Researcher: The target is a putative snRNP Sm-like protein, and the site is a surface of strands and adjoining loops.

Target sequence: MEETLRPLDVLNSAKGTRVMVDLKNGKQLVGTLLAFDIHINIVLDDAEEIIENETKRKLGKIFVRGDTIISIAVK

Starting antibody Fv: VH: EVQLVESGGGLVQPGGSLRLSCAASGFTFSGYWMHWVRQAPGKGLEWVAGIHTGPGYTYYADSVKGRFTISADTSKNTAYLQMNSLRAEDTAVYYCARDYVRGGPFAWYWGQGTLVTVSS VL: DIQMTQSPSSLSASVGDRVTITCRASQDIYSFLAWYQQKPGKAPKLLISWADTLESGVPSRFSGSGSGTDFTLTISSLQPEDFATYYCQQGLFRTRTFGQGTKVEIK

This is the structural model for those sequences.
């Protein structure tokens, strides 16, 4: 069985779910994926900044530039 | 085929040191979270340490912080666990594991484990 | 730190029984929850990711449910090969935490 290799379709199917975002600066964000564009700029809602093994800040709704992202773990 | 093979276990006296290796093959090593998870005889699983093989960020369980060091050598596709100041309660089978997806929180690939015995 | 509590610690059941194992997180972990199966002498095997996603190669008799703090693994019709210890694991924080395990024995 072959599946599409369109990365943005993966993100589109993950809208409304919580995702885990690893950032280039070593920080990690967890939040509800609301939106993204072709450059993988994303908007997260109810976002939490995780540093090491604890939530450091609750960030609410945030825009994350695609060029700061290493990976997005989605369901 | 993804494979993880641990080595370096053995018998060591309390206060001693040991270095475990996890040789990886079948995937591009850089860019994954790799973990060491241990299991004392007859006991449950305990996460020990993790490393991101890209930027090299590391995390440790409180029980080993300051005594164990996780590292990776991307030129050898190998993760390491340097264990110092070993205690009897460190006796366990040590598994190497890789998360299923980059940055993902779940370990899909596991090695078969290497036994570390800390005893007088 | 997040504590993961499994219930029961062990159980005995007959082939064909429906088996339910629960896992409770000490704080909200959303759906960042996995279930592993481990047989004696073997490495753990990932069964369920994201609380309810059945992993490739895992029999359909296994299912997961829950979100937030309360999670359930169900084996709809226990088979002899399901005799094992089961662990939940939270994946919200990098300091992963496993439950203490549930040993499933065949009567």
């Amino acid at each position: 069985m072959e599946e599409t290799l369109r990365p943005l379709d993966v993100l589109n199917s993950a809208k409304g779910t919580r995702v885990m975002v690893d950032l280039k600066n070593g920080k990690q964000l967890v939040g509800t994926l609301l939106a993204f564009d072709i450059h993988i700029n994303i908007v997260l809602d109810d976002a939490e900044e995780i540093i090491e093994n604890e939530t450091k800040r609750k960030l609410g709704k945030i825009f994350v530039r695609g060029d700061t992202i290493i990976s997005i773990a989605v369901k | 085929e993804v494979q993880l093979v641990e080595s370096g276990g053995g018998l060591v006296q309390p206060g001693g040191s040991l270095r475990l290796s996890c040789a990886a093959s079948g995937f591009t090593f850089s860019g994954y979270w790799m973990h060491w998870v241990r299991q004392a005889p007859g006991k449950g699983l305990e996460w020990v340490a993790g490393i991101h093989t890209g930027p090299g960020y590391t995390y440790y369980a409180d029980s080993v912080k300051g005594r164990f060091t996780i590292s990776a050598d991307t030129s050898k596709n190998t993760a390491y666990l340097q264990m110092n100041s070993l205690r009897a309660e460190d006796t366990a089978v040590y598994y190497c594991a890789r998360d299923y997806v980059r940055g993902g929180p779940f370990a899909w690939y596991w090695g078969q484990g290497t036994l570390v015995t800390v005893s007088s | 730190d997040i504590q993961m509590t499994q219930s029961p610690s062990s159980l005995s059941a007959s082939v064909g029984d429906r088996v339910t194992i629960t896992c409770r997180a000490s704080q909200d972990i959303y759906s960042f929850l996995a279930w592993y199966q481990q047989k004696p002498g073997k490495a753990p095997k990932l069964l369920i990711s994201w609380a309810d996603t059945l992993e490739s190669g895992v029999p359909s008799r296994f299912s997961g449910s829950g979100s937030g703090t309360d999670f359930t693994l169900t084996i709809s019709s226990l088979q002899p090969e399901d005799f094992a210890t089961y662990y939940c694991q939270q994946g919200l924080f990098r300091t992963r935490t496993f439950g203490q395990g549930t040993k499933v024995e065949i009567k």

Modeller: The structures are computed, so every effect on binding is a prediction, not a measurement. HC and LC mark the antibody's heavy and light chains, each numbered sequentially; residues without a chain label are the target's.

Researcher: HC Y57 lies against N25 and G26 and hydrogen-bonds to the backbone of K24 and G26. What does HC Y57F do?

Modeller: It ranks better and becomes the parent sequence. The ring packs along K24, N25 and G26, while HC Y59 picks up a hydrogen bond to the G26 backbone. This loop apparently suits a ring without the hydroxyl.

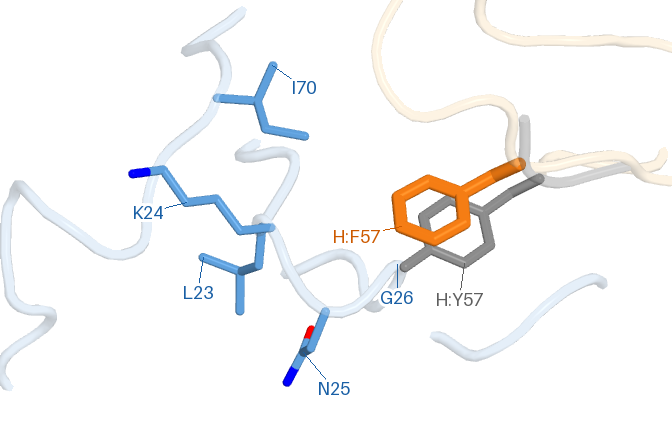
HC Y57F beside K24, N25 and G26, with the old side chain gray, the new orange and target residues blue. The close-ups each come from a single predicted structure, whose polar contacts are dashed; the text counts only contacts that most of the models share.

Researcher: And HC Y59D + HC G103N + LC G91N + LC R94Q? The tyrosine contacts G26 and E52, the glycines graze A73 and M20 respectively, and the arginine contacts E52 and salt-bridges D22.

Modeller: Predicted affinity falls sharply, and no reliable complex emerges. Removing a salt bridge while adding an acid near E52 may contribute.

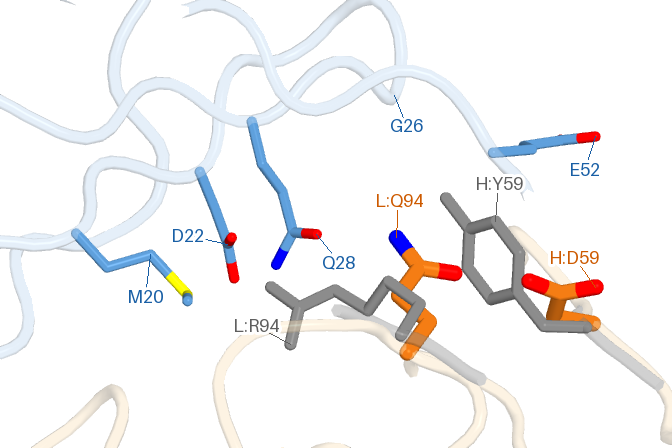
LC R94Q and HC Y59D near D22, G26 and E52.

Researcher: What about HC R102T + HC G103H + LC Y30R + LC F93L? The HC residues brush V74 and A73. LC Y30 covers R18, V30 and E48, hydrogen-bonding to E48; LC F93 covers I50, N53 and E54.

Modeller: This design ranks worse. LC R30 pairs with E48 but sits near the positive R18, and LC L93 packs only against N53. Repulsion and lost aromatic packing are plausible costs.

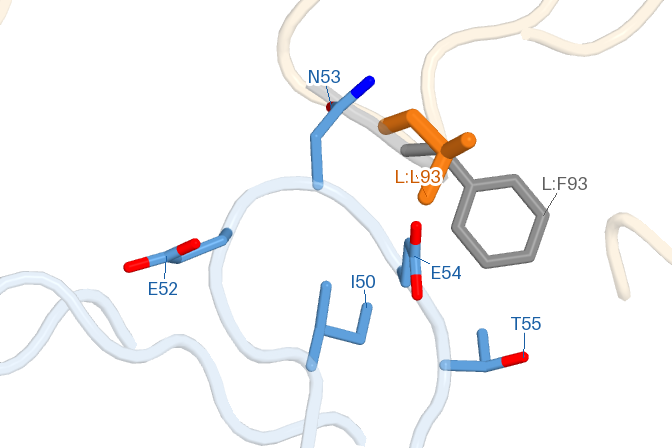
LC F93L near I50, N53 and E54.

Researcher: How does HC F57L + LC F32E + LC L92R + LC F93H fare? Besides the rings at the K24 loop and I50, it replaces LC F32, on M20 and V30, and LC L92, on V30 and I50.

Modeller: It is a far poorer predicted binder, with no dependable placement. The hydrophobic patch of M20, V30 and I50 probably accommodates those charges badly.

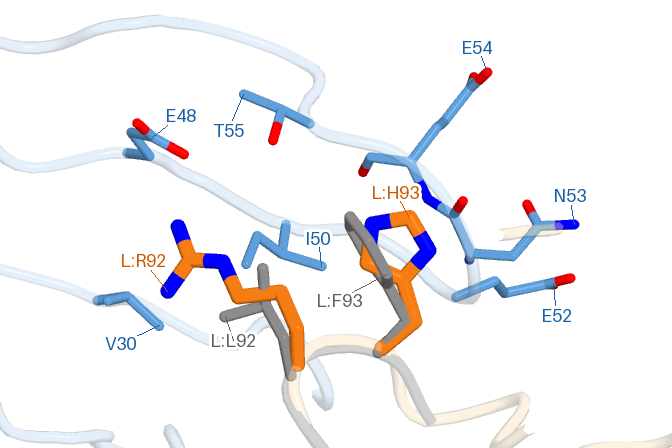
LC L92R and LC F93H overlaid on the parent's pose, near V30, I50 and N53.

Researcher: And LC Y30K + LC F32V + LC W50Y + LC G91S? LC W50 rests on A73, V74 and K75; the others meet R18, M20, V30 and E48.

Modeller: It ranks far worse, and its position on the target is uncertain. Removing or shrinking three aromatic side chains may sacrifice too much packing.

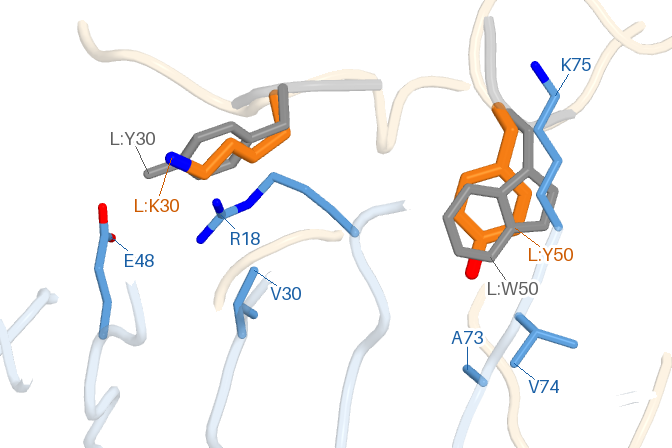
LC W50Y and LC Y30K overlaid on the parent's pose, near R18, E48, A73 and K75.

Researcher: What about LC Y30K alone, replacing the ring on R18, V30 and E48?

Modeller: Predicted affinity is lower. Lysine forms a salt bridge with E48, which seemingly cannot make up for the tyrosine's packing and hydrogen bond.

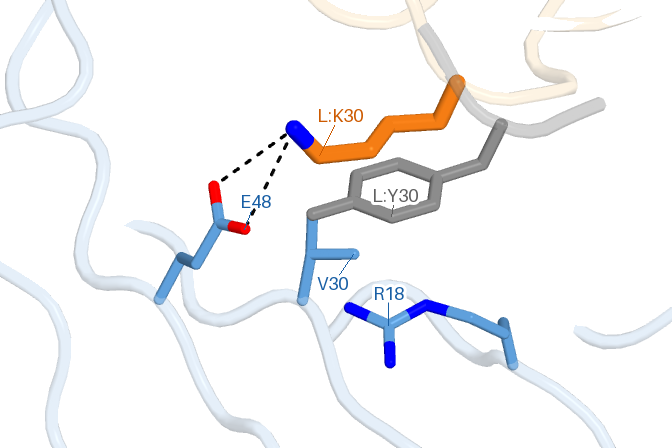
LC Y30K beside R18, V30 and E48.

Researcher: LC L92 sits against V30 and I50. What happens with LC L92M?

Modeller: Predicted affinity is about unchanged, so the parent sequence stays. Methionine keeps I50, loses V30 and gains a backbone hydrogen bond with Q28, perhaps an even trade.

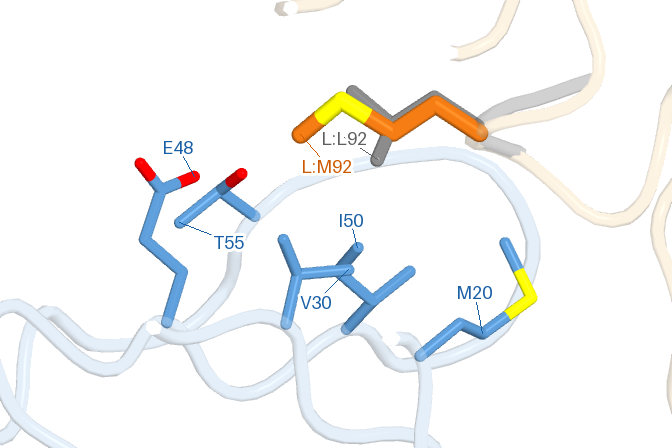
LC L92M near V30 and I50.

Researcher: And LC W50T, where tryptophan spans A73, V74 and K75?

Modeller: That ranks worse. Threonine reaches only K75, suggesting that this stretch needs a broad side chain to cover it.

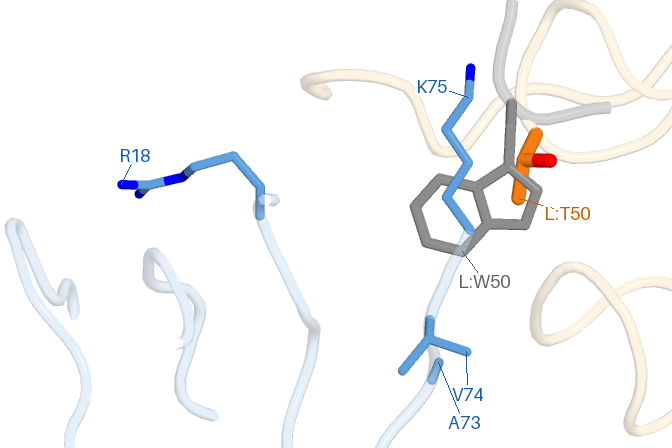
LC W50T beside A73, V74 and K75.

Researcher: HC P55 contacts I70, and LC T95 contacts N53. How does HC P55Y + LC T95L do?

Modeller: Predicted affinity rises, making this the parent sequence. HC Y55 reaches K24 as well as I70, and LC L95 makes a backbone hydrogen bond with N53. The larger ring may add useful packing, but neither replacement is tested alone.

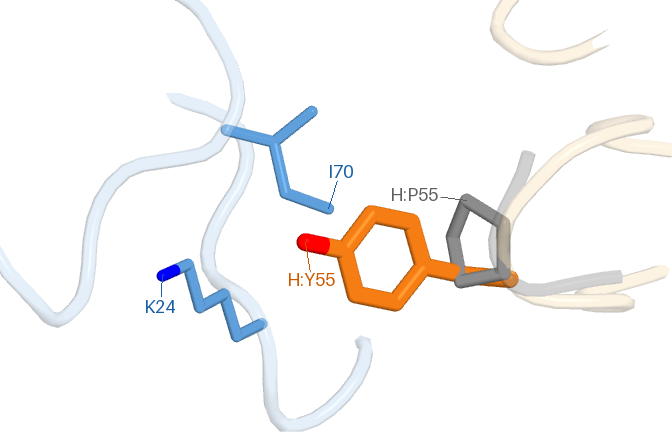
HC P55Y beside K24 and I70.

Researcher: What about HC H52R + HC R102P + HC P105L + LC F93R? HC H52 grazes I70, HC R102 has no lasting contact, HC P105 now just brushes A73, and LC F93 covers I50, N53 and E54.

Modeller: It is a better predicted binder and becomes the parent sequence. HC R52 salt-bridges D22 and hydrogen-bonds to S71, which HC P102 skims. HC L105 packs against M20 and A73. LC R93 keeps I50 and N53, hydrogen-bonding to T55 and the N53 backbone. Charge pairing and fuller hydrophobic contact probably help, though individual contributions are unresolved.

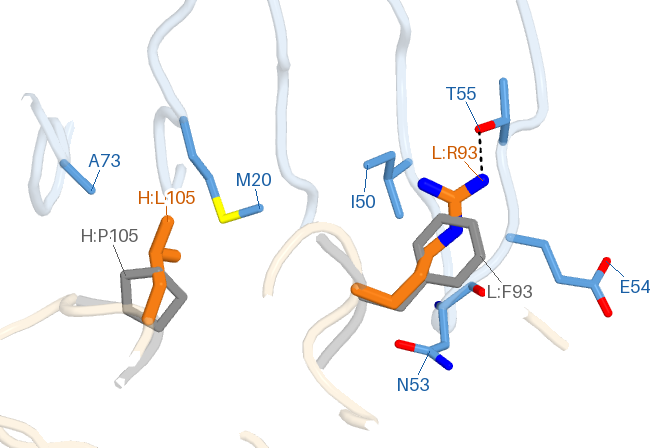
LC F93R and HC P105L near M20, I50, N53, T55 and A73.

Researcher: And HC G103A + HC A107M? The glycine lightly touches D22, S71 and A73; the alanine has no stable target contact.

Modeller: Predicted affinity falls. HC A103 only skims S71 and A73, and HC M107 gains no steady contact. LC F32 loses packing against V19, but the contacts give no clear cause.

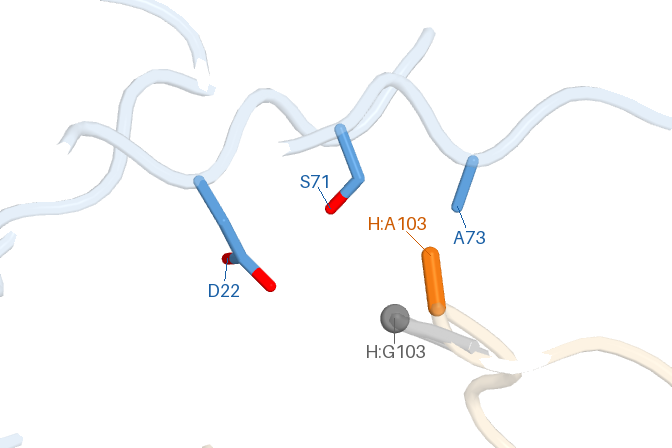
HC G103A near D22, S71 and A73.

Researcher: How about HC A107M + LC G91L, pairing that same alanine position with the glycine grazing M20?

Modeller: The design ranks worse. Neither adds contact, and LC F32 loses R18 and V19. The extra bulk might disturb neighboring loops.

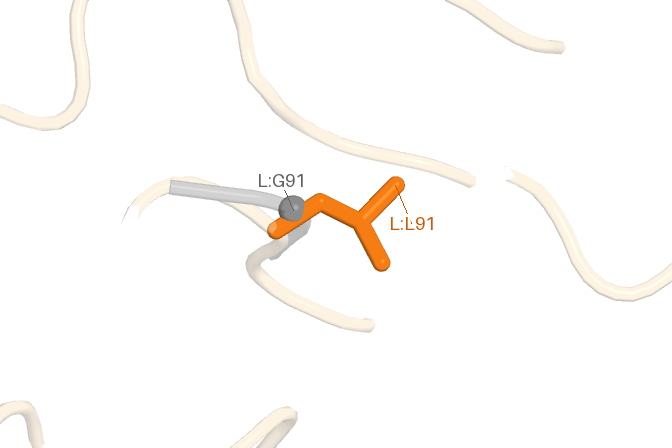
LC G91L, with no target residue close enough to draw.

Researcher: In the parent sequence, LC F32 covers R18, V19, M20 and V30. What does LC F32L do?

Modeller: It gives a poorer predicted binder. Leucine scarcely reaches M20 and V30, and LC R94 loses its salt bridge with D22. Hydrophobicity without the ring's breadth appears insufficient.

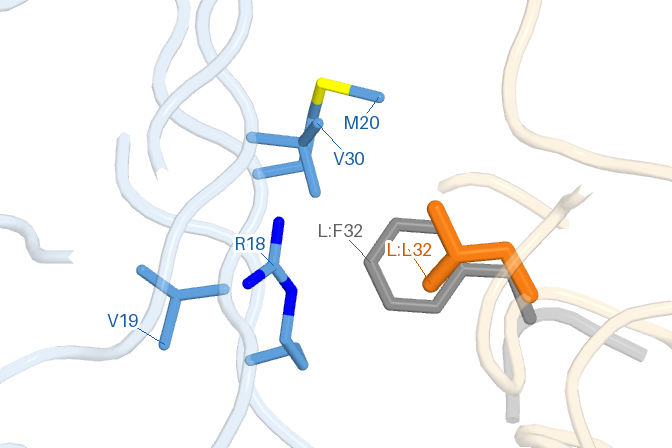
LC F32L beside R18, V19, M20 and V30.

Researcher: And HC G103A + HC F106A? The glycine skims D22, S71 and A73, while the phenylalanine has no persistent target contact.

Modeller: Predicted affinity is lower. HC A103 keeps those light touches, but HC L105 loses its packing against M20 and A73. The glycine, the phenylalanine or both may support this loop's shape.

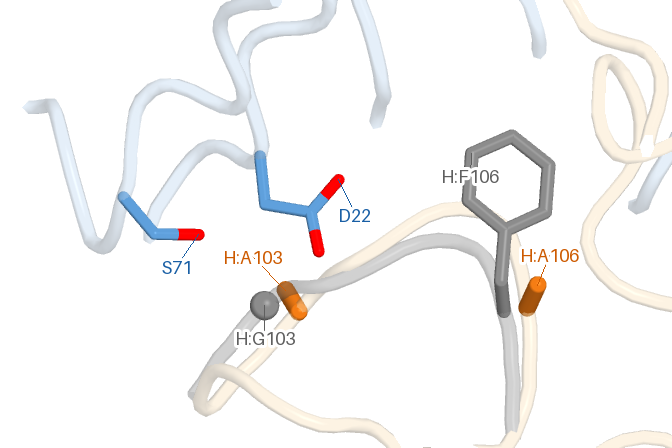
HC G103A and HC F106A, with D22 and S71.

Researcher: What about HC L105H + LC Y30N + LC R93F + LC L95W? HC L105 contacts M20 and A73; LC Y30 contacts R18, V30 and E48; the other two bond to N53, with LC R93 also reaching I50 and T55.

Modeller: It ranks far worse. HC H105 keeps only M20, LC N30 hardly reaches its neighbors, and LC F93 packs without arginine's hydrogen bonds. LC W95 gains packing from E52 to E54, but the losses seem to outweigh it.

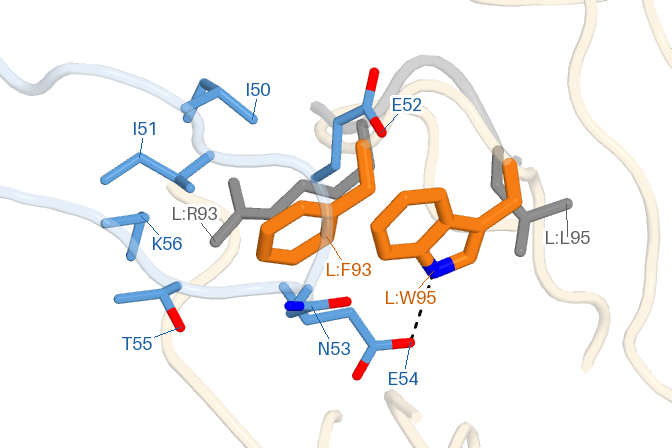
LC R93F and LC L95W near I50, E52, N53 and E54.

Researcher: And HC G103A + LC G91L, replacing the glycine by D22, S71 and A73 and the one by M20?

Modeller: Predicted affinity falls steeply. HC A103 has no steady contact and LC L91 still only grazes M20, while HC L105 loses M20 and LC F32 loses R18 and V19. These glycines may leave room for their neighbors to pack.

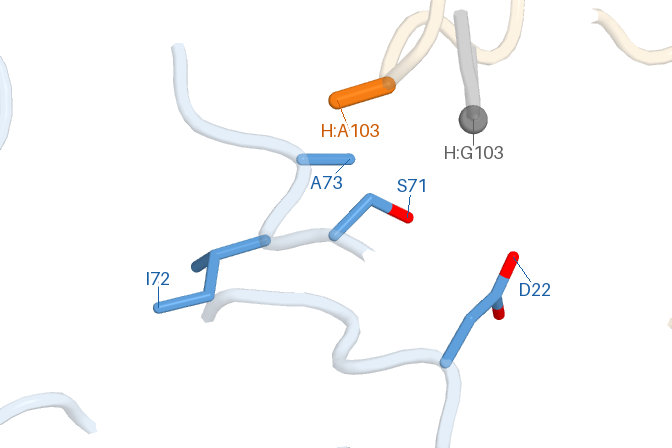
HC G103A near D22, S71 and A73.

Researcher: Which design is best overall?

Modeller: The one carrying HC H52R + HC P55Y + HC Y57F + HC R102P + HC P105L + LC F93R + LC T95L. It is a far better predicted binder than the start, with a confidently modelled interface.

Its sequence: VH: EVQLVESGGGLVQPGGSLRLSCAASGFTFSGYWMHWVRQAPGKGLEWVAGIRTGYGFTYYADSVKGRFTISADTSKNTAYLQMNSLRAEDTAVYYCARDYVPGGLFAWYWGQGTLVTVSS VL: DIQMTQSPSSLSASVGDRVTITCRASQDIYSFLAWYQQKPGKAPKLLISWADTLESGVPSRFSGSGSGTDFTLTISSLQPEDFATYYCQQGLRRLRTFGQGTKVEIK

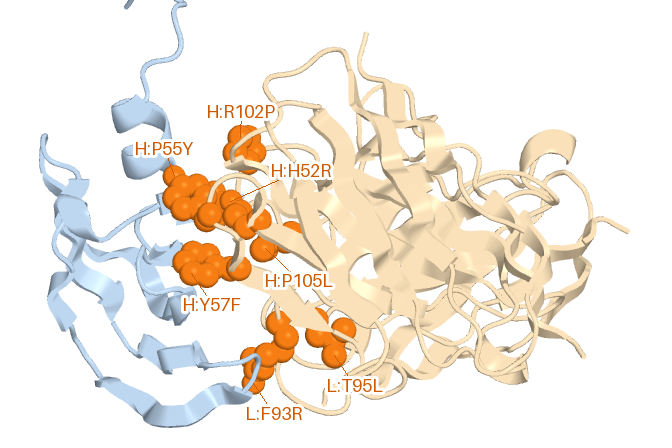
The final complex, with the target pale blue, the binder pale orange and changed side chains as orange spheres.

Researcher: What does this target want from a binder?

Modeller: The predictions favor broad aromatic side chains: LC Y30 and LC F32 over R18, M20 and V30, LC W50 along A73 to K75, and HC F57 against N25 and G26. Single replacements support each, and show that LC position 92 accepts leucine or methionine.

Combined replacements suggest, less firmly, arginines at HC 52 and LC 94 to pair with D22, LC R93 to hydrogen-bond with N53 and T55, HC L105 on M20 and A73, and HC Y55 on I70.

The predictions disfavor shrinking those LC rings or trading LC Y30 for a positive charge. Though seen only in combination, charges at LC 32 and LC 92, extra bulk at HC G103 and LC G91, and removing HC F106 also look best avoided.